# Antibody variants against a RelE/ParE family toxin

The target is a RelE/ParE family toxin from a Rhizobiaceae toxin-antitoxin system, and the binder is an antibody Fv.

Target sequence: MKYTVRLSVAAQRDIDALVDYLVVHAGEPVAQAYIDRLQTFLKGFQSFPKRGTVRSEIRDGLRIVGFERSLSIAFTVKGETVYILRVMSGGQELRLYDE

Starting design: VH: QVELVQSGAEVKKPGESLKISCKGSGYTFTDYYLGWVRQAPGKGLEWMGEIDPEDGEAEYSPSFQGQVTISADKSISTAYLQWSSLKASDTAMYYCARRNEDTHSLDYWGQGTLVTVSS VL: DIALTQPASVSGSPGQSITISCTGTSSNIGQNYSVSWYQQHPGKAPKLMIYEVSKRPSGVSNRFSGSKSGNTASLTISGLQAEDEADYYCSSVEFRLPQLVFGGGTKLTVL

The predicted pose of the binder on its target:
């Protein structure tokens, strides 16, 4: 059985900003190749949903997983759905909601 | 009780086709991925790939992509591993195993199917 | 290309504790808790002994324990017994693919 993967508005904005950055600093071919690998990685949540480090002390059910040592992906698994909350570059402070 | 029962041993020649089976019982077949593991004589375990029996979509380890076909018939709770043209190097024990999508572990294994390919 | 590294063999005497290591990378063992251990006696199918790094299935002796640190997972068998003599395989998920991956296996000899 496959899980549904849904991106939050914040996660989509994170990805959009990453694309813009990569196009400017690395060029379209490199940016496209990187984004293709990221999309493949995110699709893998369908069959391997309960991955990463559990960080329930931050938010109940929160999980963090790395991508290529460059991104941290914050997500939760509820029912048969994976909710991608944020896609953060190295050094970014984790902000899921107002503290 | 969960059980995976595989088809019997096969003796084949290079170039022949083969389809071996794995029948699951004692659980909802479509709730779990079903994977295939190869073990060449005297060697370790190799992950070949798996199938989601619910939609019939298979995923393959890179070493086995294009080398075998994984399929399932959920109406009879059975998965299959298939070669169109066997090679001597396909001689191995082949296990099916049920993969838990939450733990990512192989919690139940079939008894194995020995495939011997000799010229 | 992608493989988990285990020692080829380990040995111990009855009653001792032994540890089998399994080293991967940050894209598999280092990334999460998807580490399993399988015991295989000669001529038999593998049996799940440990899942999620350190959890035991029902019916598996508490002499078997698991842990991990960074990219290395460990299986520890305490109170070693003759029937523990078998091959042991670790596995994890290679998330770049994604696919399961196995270690090369470790032959445990009880002397």
């Amino acid at each position: 059985m496959k899980y549904t993967v849904r991106l939050s508005v914040a996660a989509q904005r994170d990805i959009d900003a990453l694309v813009d950055y990569l196009v400017v600093h690395a060029g379209e071919p490199v940016a496209q190749a990187y984004i293709d690998r990221l999309q493949t990685f995110l699709k893998g949540f369908q069959s391997f949903p309960k991955r990463g480090t559990v960080r329930s002390e931050i938010r109940d059910g929160l999980r963090i997983v790395g991508f290529e040592r460059s991104l941290s992906i914050a997500f939760t698994v509820k029912g048969e759905t994976v909710y991608i909350l944020r896609v953060m570059s190295g050094g970014q402070e984790l902000r899921l909601y107002d503290e | 009780q969960v059980e995976l029962v595989q088809s019997g041993a096969e003796v084949k020649k290079p170039g022949e086709s083969l389809k071996i089976s794995c029948k699951g019982s004692g659980y909802t077949f479509t709730d779990y991925y079903l994977g295939w593991v190869r073990q060449a004589p005297g060697k370790g375990l190799e992950w070949m790939g798996e199938i989601d029996p619910e939609d019939g979509e298979a995923e393959y380890s890179p070493s086995f992509q294009g080398q075998v076909t994984i399929s399932a018939d959920k109406s009879i709770s059975t998965a299959y591993l298939q070669w169109s043209s066997l090679k001597a190097s396909d001689t191995a024990m082949y296990y099916c195993a049920r993969r838990n999508e939450d733990t990512h572990s192989l919690d139940y294994w079939g008894q194995g199917t020995l495939v011997t390919v000799s010229s | 290309d992608i493989a988990l590294t285990q020692p080829a063999s380990v040995s111990g005497s009855p009653g001792q504790s032994i540890t089998i290591s399994c080293t991967g990378t940050s894209s598999n063992i280092g990334q999460n808790y998807s580490v399993s251990w399988y015991q295989q006696h000669p001529g038999k199918a593998p049996k799940l002994m440990i899942y999620e790094v350190s959890k035991r299935p029902s019916g598996v002796s508490n002499r078997f324990s698991g842990s991990k640190s960074g990219n290395t997972a460990s299986l520890t068998i305490s109170g070693l017994q003759a029937e523990d003599e078998a091959d042991y395989y670790c596995s994890s998920v290679e998330f770049r693919l994604p696919q399961l991956v196995f270690g090369g296996g470790t032959k445990l000899t009880v002397l």

The site comprises the toxin's N-terminus (Met1 to Tyr3), much of the helix and loop from Thr40 to Val54, strand residues Val65 and Gly66, and loop residues Arg69 and Glu80. Numbering is sequential along each chain, with no antibody scheme applied. Binder residues are marked heavy-chain or light-chain, and all others are the toxin's.

Every structure and effect here comes from computed predictions, not measurements. Each variant is made from and compared with the current lead, initially the starting design.

## Heavy-chain loops at the N-terminus and Ser47 to Lys50

By the model's reckoning, the heavy-chain R99Y variant is a weaker binder than the current lead. The CDR-H3 arginine hydrogen-bonds to the Ser47 backbone and rests against Phe48. The variant cannot be placed reliably, so it is only an inference that a rigid ring fails to serve both roles.

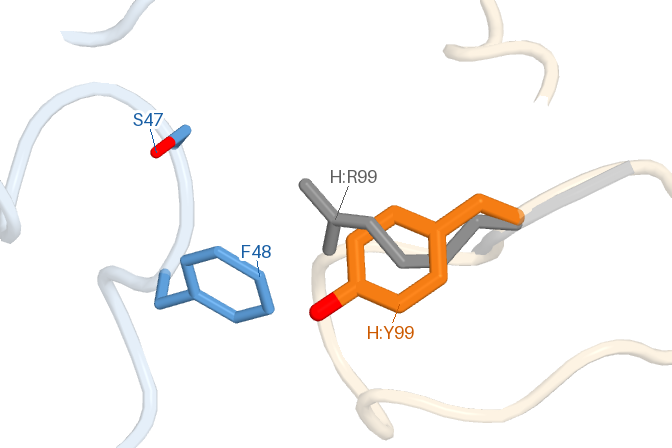
Heavy-chain R99Y overlaid on the earlier design's pose near Ser47 and Phe48, with the old side chain gray, the new one orange and target residues blue. Throughout, dashed lines are the polar contacts of just the one model drawn; the text goes by what most predictions agree on, which may be fewer bonds.

Applied to the current lead, heavy-chain D55S is predicted to disfavor binding. The CDR-H2 aspartate forms a salt bridge with Lys2, which neutral serine cannot do. That is the likely cost, though the variant's binding geometry is uncertain.

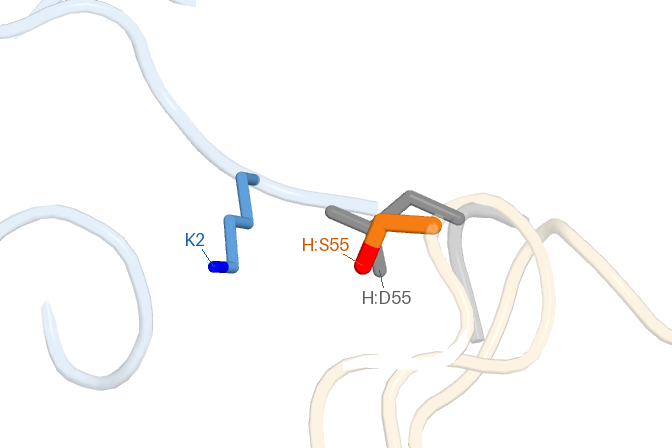
Heavy-chain D55S beside Lys2.

Against the toxin, the heavy-chain D52Y variant is a better predicted binder and becomes the current lead. This CDR-H2 aspartate touches Met1, hydrogen-bonds to its backbone and pairs with the charge of Lys2. Tyrosine gives up the salt bridge but lies against both residues and hydrogen-bonds to the Lys2 backbone.

Elsewhere, heavy-chain Asp31 gains a backbone hydrogen bond with Met1 and light-chain Leu100 meets Phe48, while heavy-chain Glu54 and Glu57 lose packing contacts. Broad aromatic coverage may be worth more than another charge in an already acidic loop.

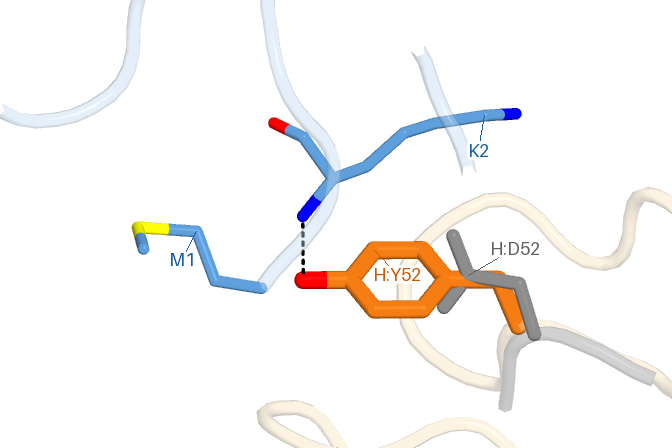
Heavy-chain D52Y beside Met1 and Lys2.

The model rates the heavy-chain E101K variant a far stronger binder, making it the current lead. The CDR-H3 glutamate lies against Met1 and Tyr3. Lysine keeps the Tyr3 contact, hydrogen-bonds to the Met1 backbone and forms a salt bridge with Glu80, so the charge reversal plausibly turns repulsion into attraction. Heavy-chain Tyr52 also replaces heavy-chain Asp31 as a hydrogen-bond partner of Met1, and light-chain Gln31 bonds to the Gly52 backbone.

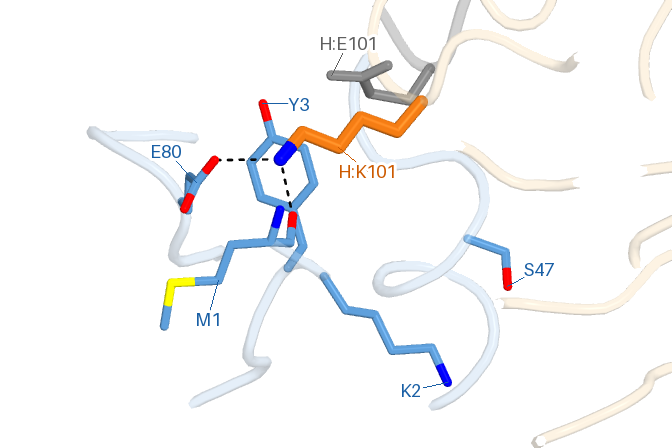
Heavy-chain E101K among Met1, Lys2, Tyr3, Ser47 and Glu80.

In the current lead, heavy-chain Y33F is expected to disfavor binding strongly. Both rings contact Lys2 from CDR-H1, and phenylalanine also reaches Ser47, but heavy-chain Asp102 loses its packing and salt bridge with Lys50. The hydroxyl may help organize neighboring loops, although the contacts do not fully explain so large a loss.

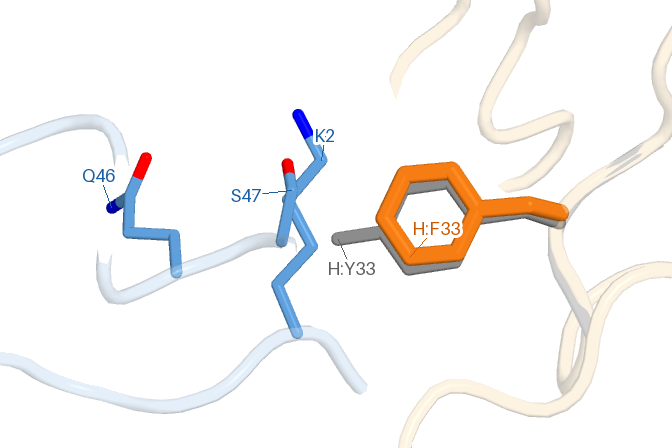
Heavy-chain Y33F near Lys2, Gln46 and Ser47.

Toward this target, the heavy-chain D102W variant is predicted to bind about as well as the current lead, which stays unchanged. Tryptophan trades the CDR-H3 aspartate's Tyr3 hydrogen bond and Lys50 salt bridge for wider packing across Pro49, Lys50 and Val77. Light-chain Glu52 now pairs with Lys50, which may help offset the losses.

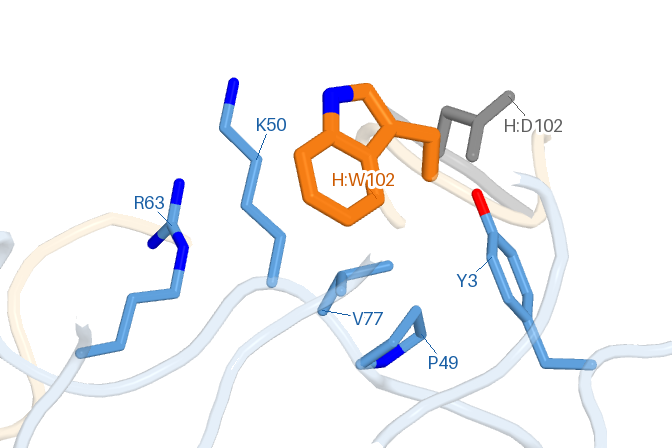
Heavy-chain D102W among Tyr3, Pro49, Lys50, Arg63 and Val77.

As modelled, the heavy-chain D31W variant is a weaker binder than the current lead. Either residue only grazes Met1 from CDR-H1, but with tryptophan present, heavy-chain Tyr52 loses its packing and hydrogen bond with Met1. The added bulk seems to disturb a useful neighbor while offering little itself.

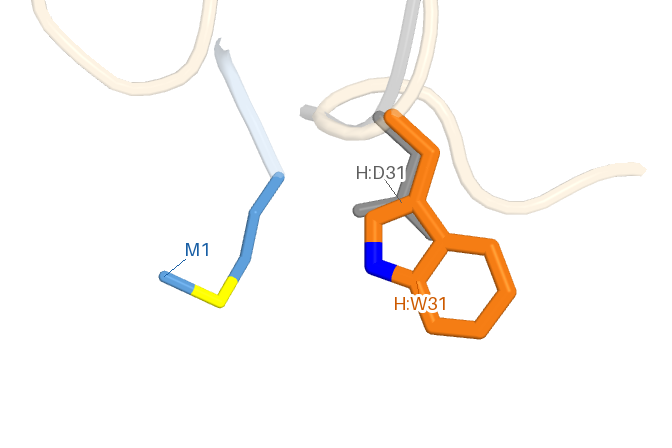
Heavy-chain D31W beside Met1.

Introduced into the current lead, heavy-chain H104D is computed to disfavor binding. The CDR-H3 histidine contacts Phe48 and Lys50, whereas aspartate retains only Phe48. Heavy-chain Asp102 also exchanges its Lys50 packing and salt bridge for a backbone hydrogen bond and sits near the like-charged Glu80. A second acid may push this loop into a poorer arrangement.

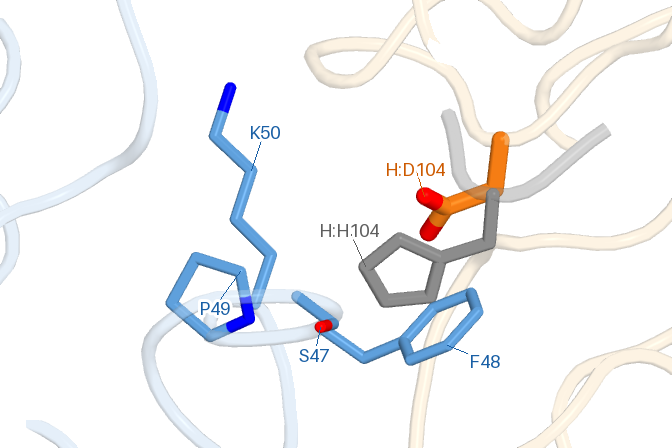
Heavy-chain H104D near Ser47, Phe48, Pro49 and Lys50.

## Light-chain loops along the helix, loop and strand

Against the toxin, the light-chain Y33R variant is a far worse predicted binder than the current lead. This CDR-L1 tyrosine has no consistent target contact here, and the variant yields no reliable complex, so contacts cannot explain the result. Repulsion from nearby Lys50 and Arg63 is one possibility.

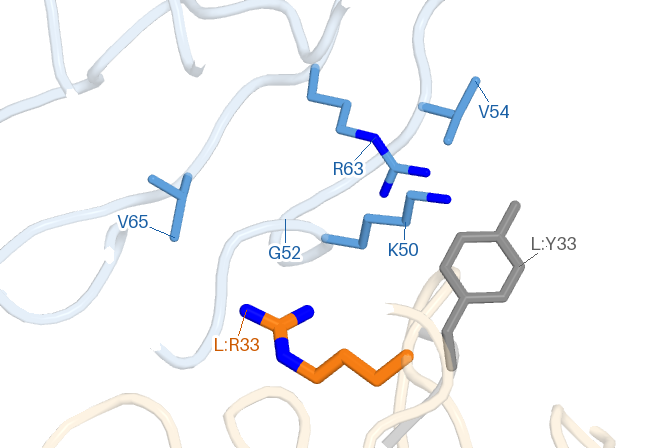
Light-chain Y33R near Lys50, Gly52, Val54, Arg63 and Val65.

By the model's estimate, the light-chain R96D variant binds more weakly than the current lead. The CDR-L3 arginine only brushes Phe41, and aspartate skims Phe41, Phe67 and Glu68. Placing an acid near Glu68 may be unfavorable, but such faint contacts are thin evidence.

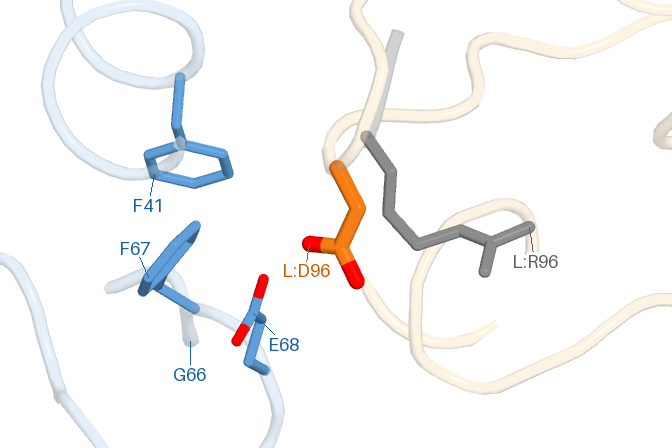
Light-chain R96D near Phe41, Gly66, Phe67 and Glu68.

Applied to the current lead, light-chain F95Y is predicted to be roughly binding-neutral and is not kept. The CDR-L3 phenylalanine sits against Phe48 and Arg51. Tyrosine retains only Arg51, and its hydroxyl finds no hydrogen-bond partner on the toxin.

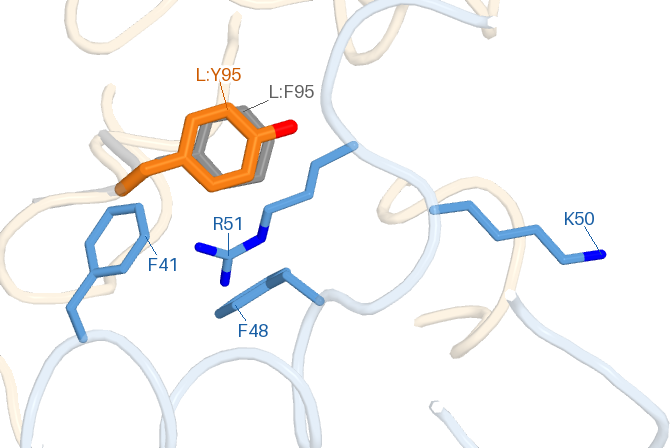
Light-chain F95Y among Phe41, Phe48, Lys50 and Arg51.

For this target, the light-chain F95L variant is a better modelled binder and becomes the current lead. Leucine keeps the Arg51 contact and exchanges Phe48 for Phe41. Light-chain Gln31 adds packing and a hydrogen bond at Gly66 and now bonds to Gly52 backbone to backbone, while heavy-chain Glu57 loses a salt bridge with Lys43. A smaller, branched side chain may let the light chain settle better than either ring does.

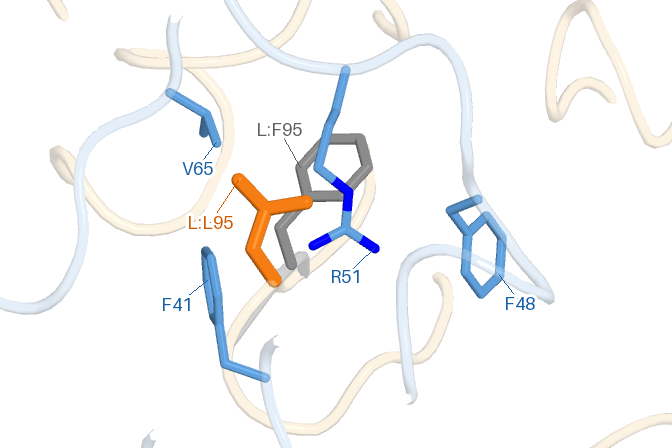
Light-chain F95L among Phe41, Phe48, Arg51 and Val65.

## The N-terminal and CDR-L1 sides of the site

The model judges the heavy-chain K101H variant a weaker binder than the current lead. Histidine still touches Tyr3 but lacks lysine's Met1 hydrogen bond and Glu80 salt bridge. As glutamate also fares worse than lysine, the position appears to reward both reach and positive charge.

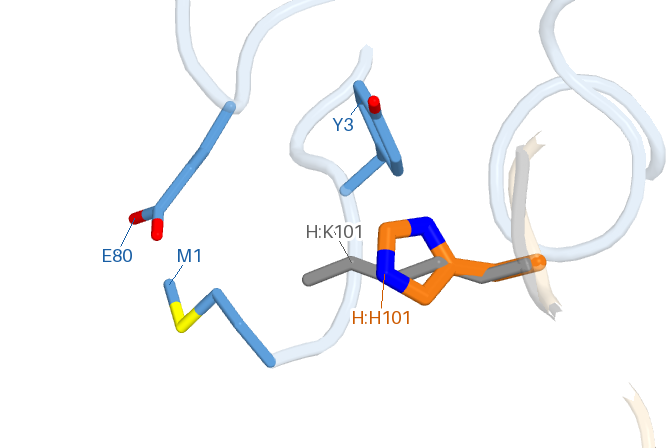
Heavy-chain K101H near Met1, Tyr3 and Glu80.

In the current lead, light-chain S26D is expected to leave binding about the same and is not carried forward. The CDR-L1 serine scarcely reaches Arg69, while aspartate forms a salt bridge with it. At the rim, such a pair may only repay the cost of displacing water.

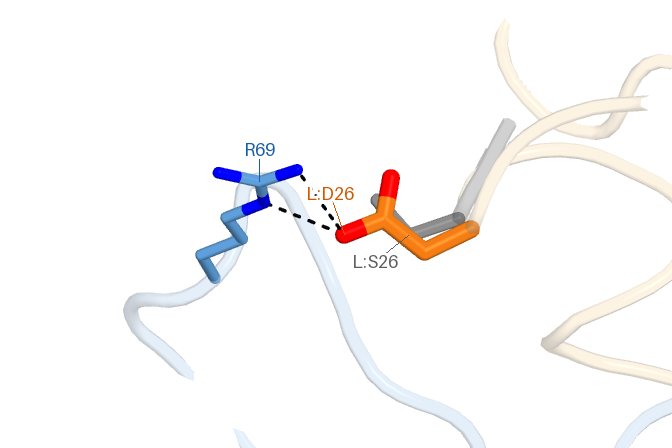
Light-chain S26D beside Arg69.

Against the toxin, the light-chain Y33T variant is about as good a predicted binder as the current lead, so tyrosine stays. In this lead the ring rests on Thr53, whereas threonine hydrogen-bonds to the Lys50 backbone. The ring thus looks dispensable, suggesting that the earlier penalty comes from arginine's charge or length.

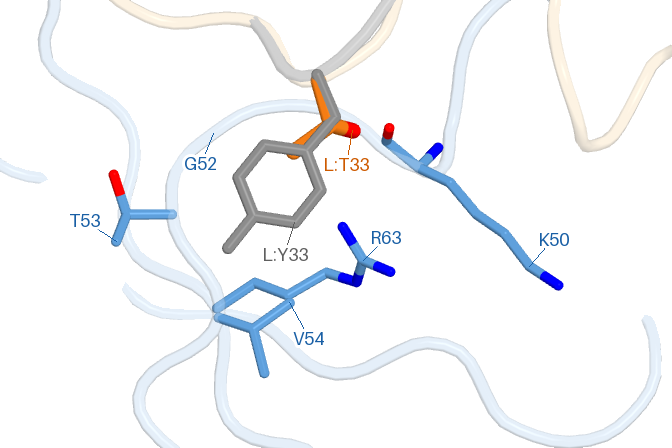
Light-chain Y33T near Lys50, Gly52, Thr53, Val54 and Arg63.

By the model's reckoning, the heavy-chain Y52G variant is a far weaker binder than the current lead. Tyrosine covers Met1 and Lys2 and hydrogen-bonds to the Met1 backbone, while glycine makes no lasting contact. Heavy-chain Tyr33 and Asp55 also stop packing against Lys2, and heavy-chain Lys101 loses its bond to Met1. The ring probably holds the N-terminus in place for its neighbors.

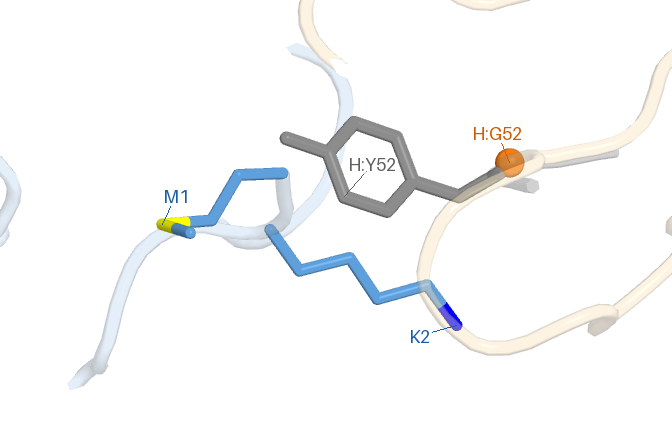
Heavy-chain Y52G beside Met1 and Lys2.

## The whole interface

The best design of the series carries heavy-chain D52Y and E101K with light-chain F95L. It is predicted to bind far better than the starting design, with a confidently modelled interface.

Final design: VH: QVELVQSGAEVKKPGESLKISCKGSGYTFTDYYLGWVRQAPGKGLEWMGEIYPEDGEAEYSPSFQGQVTISADKSISTAYLQWSSLKASDTAMYYCARRNKDTHSLDYWGQGTLVTVSS VL: DIALTQPASVSGSPGQSITISCTGTSSNIGQNYSVSWYQQHPGKAPKLMIYEVSKRPSGVSNRFSGSKSGNTASLTISGLQAEDEADYYCSSVELRLPQLVFGGGTKLTVL

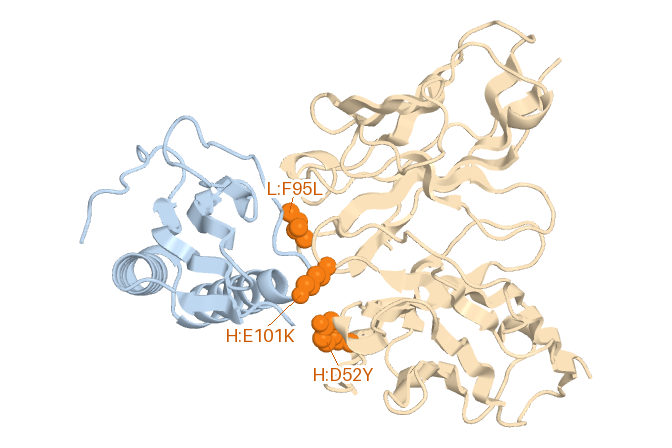
The final complex, with the target pale blue, the binder pale orange and side chains that differ from the start as orange spheres.

At the toxin's N-terminus, the predictions favor tyrosine at heavy-chain 52 to cover Met1 and Lys2, a long cation at heavy-chain 101 to reach Glu80, an acid at heavy-chain 55 for Lys2, and tyrosine over phenylalanine at heavy-chain 33. Around Phe48 and Lys50, they favor keeping heavy-chain Arg99 and His104. Against Phe41 and Arg51, they prefer leucine to either ring tested at light-chain 95.

There is some latitude at heavy-chain 102 and light-chain 26, and threonine is tolerated at light-chain 33. The predictions argue against arginine at that last position, tryptophan at heavy-chain 31, removal of the side chain at heavy-chain 52, and acids at heavy-chain 101, heavy-chain 104 or light-chain 96. Although the site is rich in lysine and arginine, they favor matching each charge to its local partner over simply adding acids.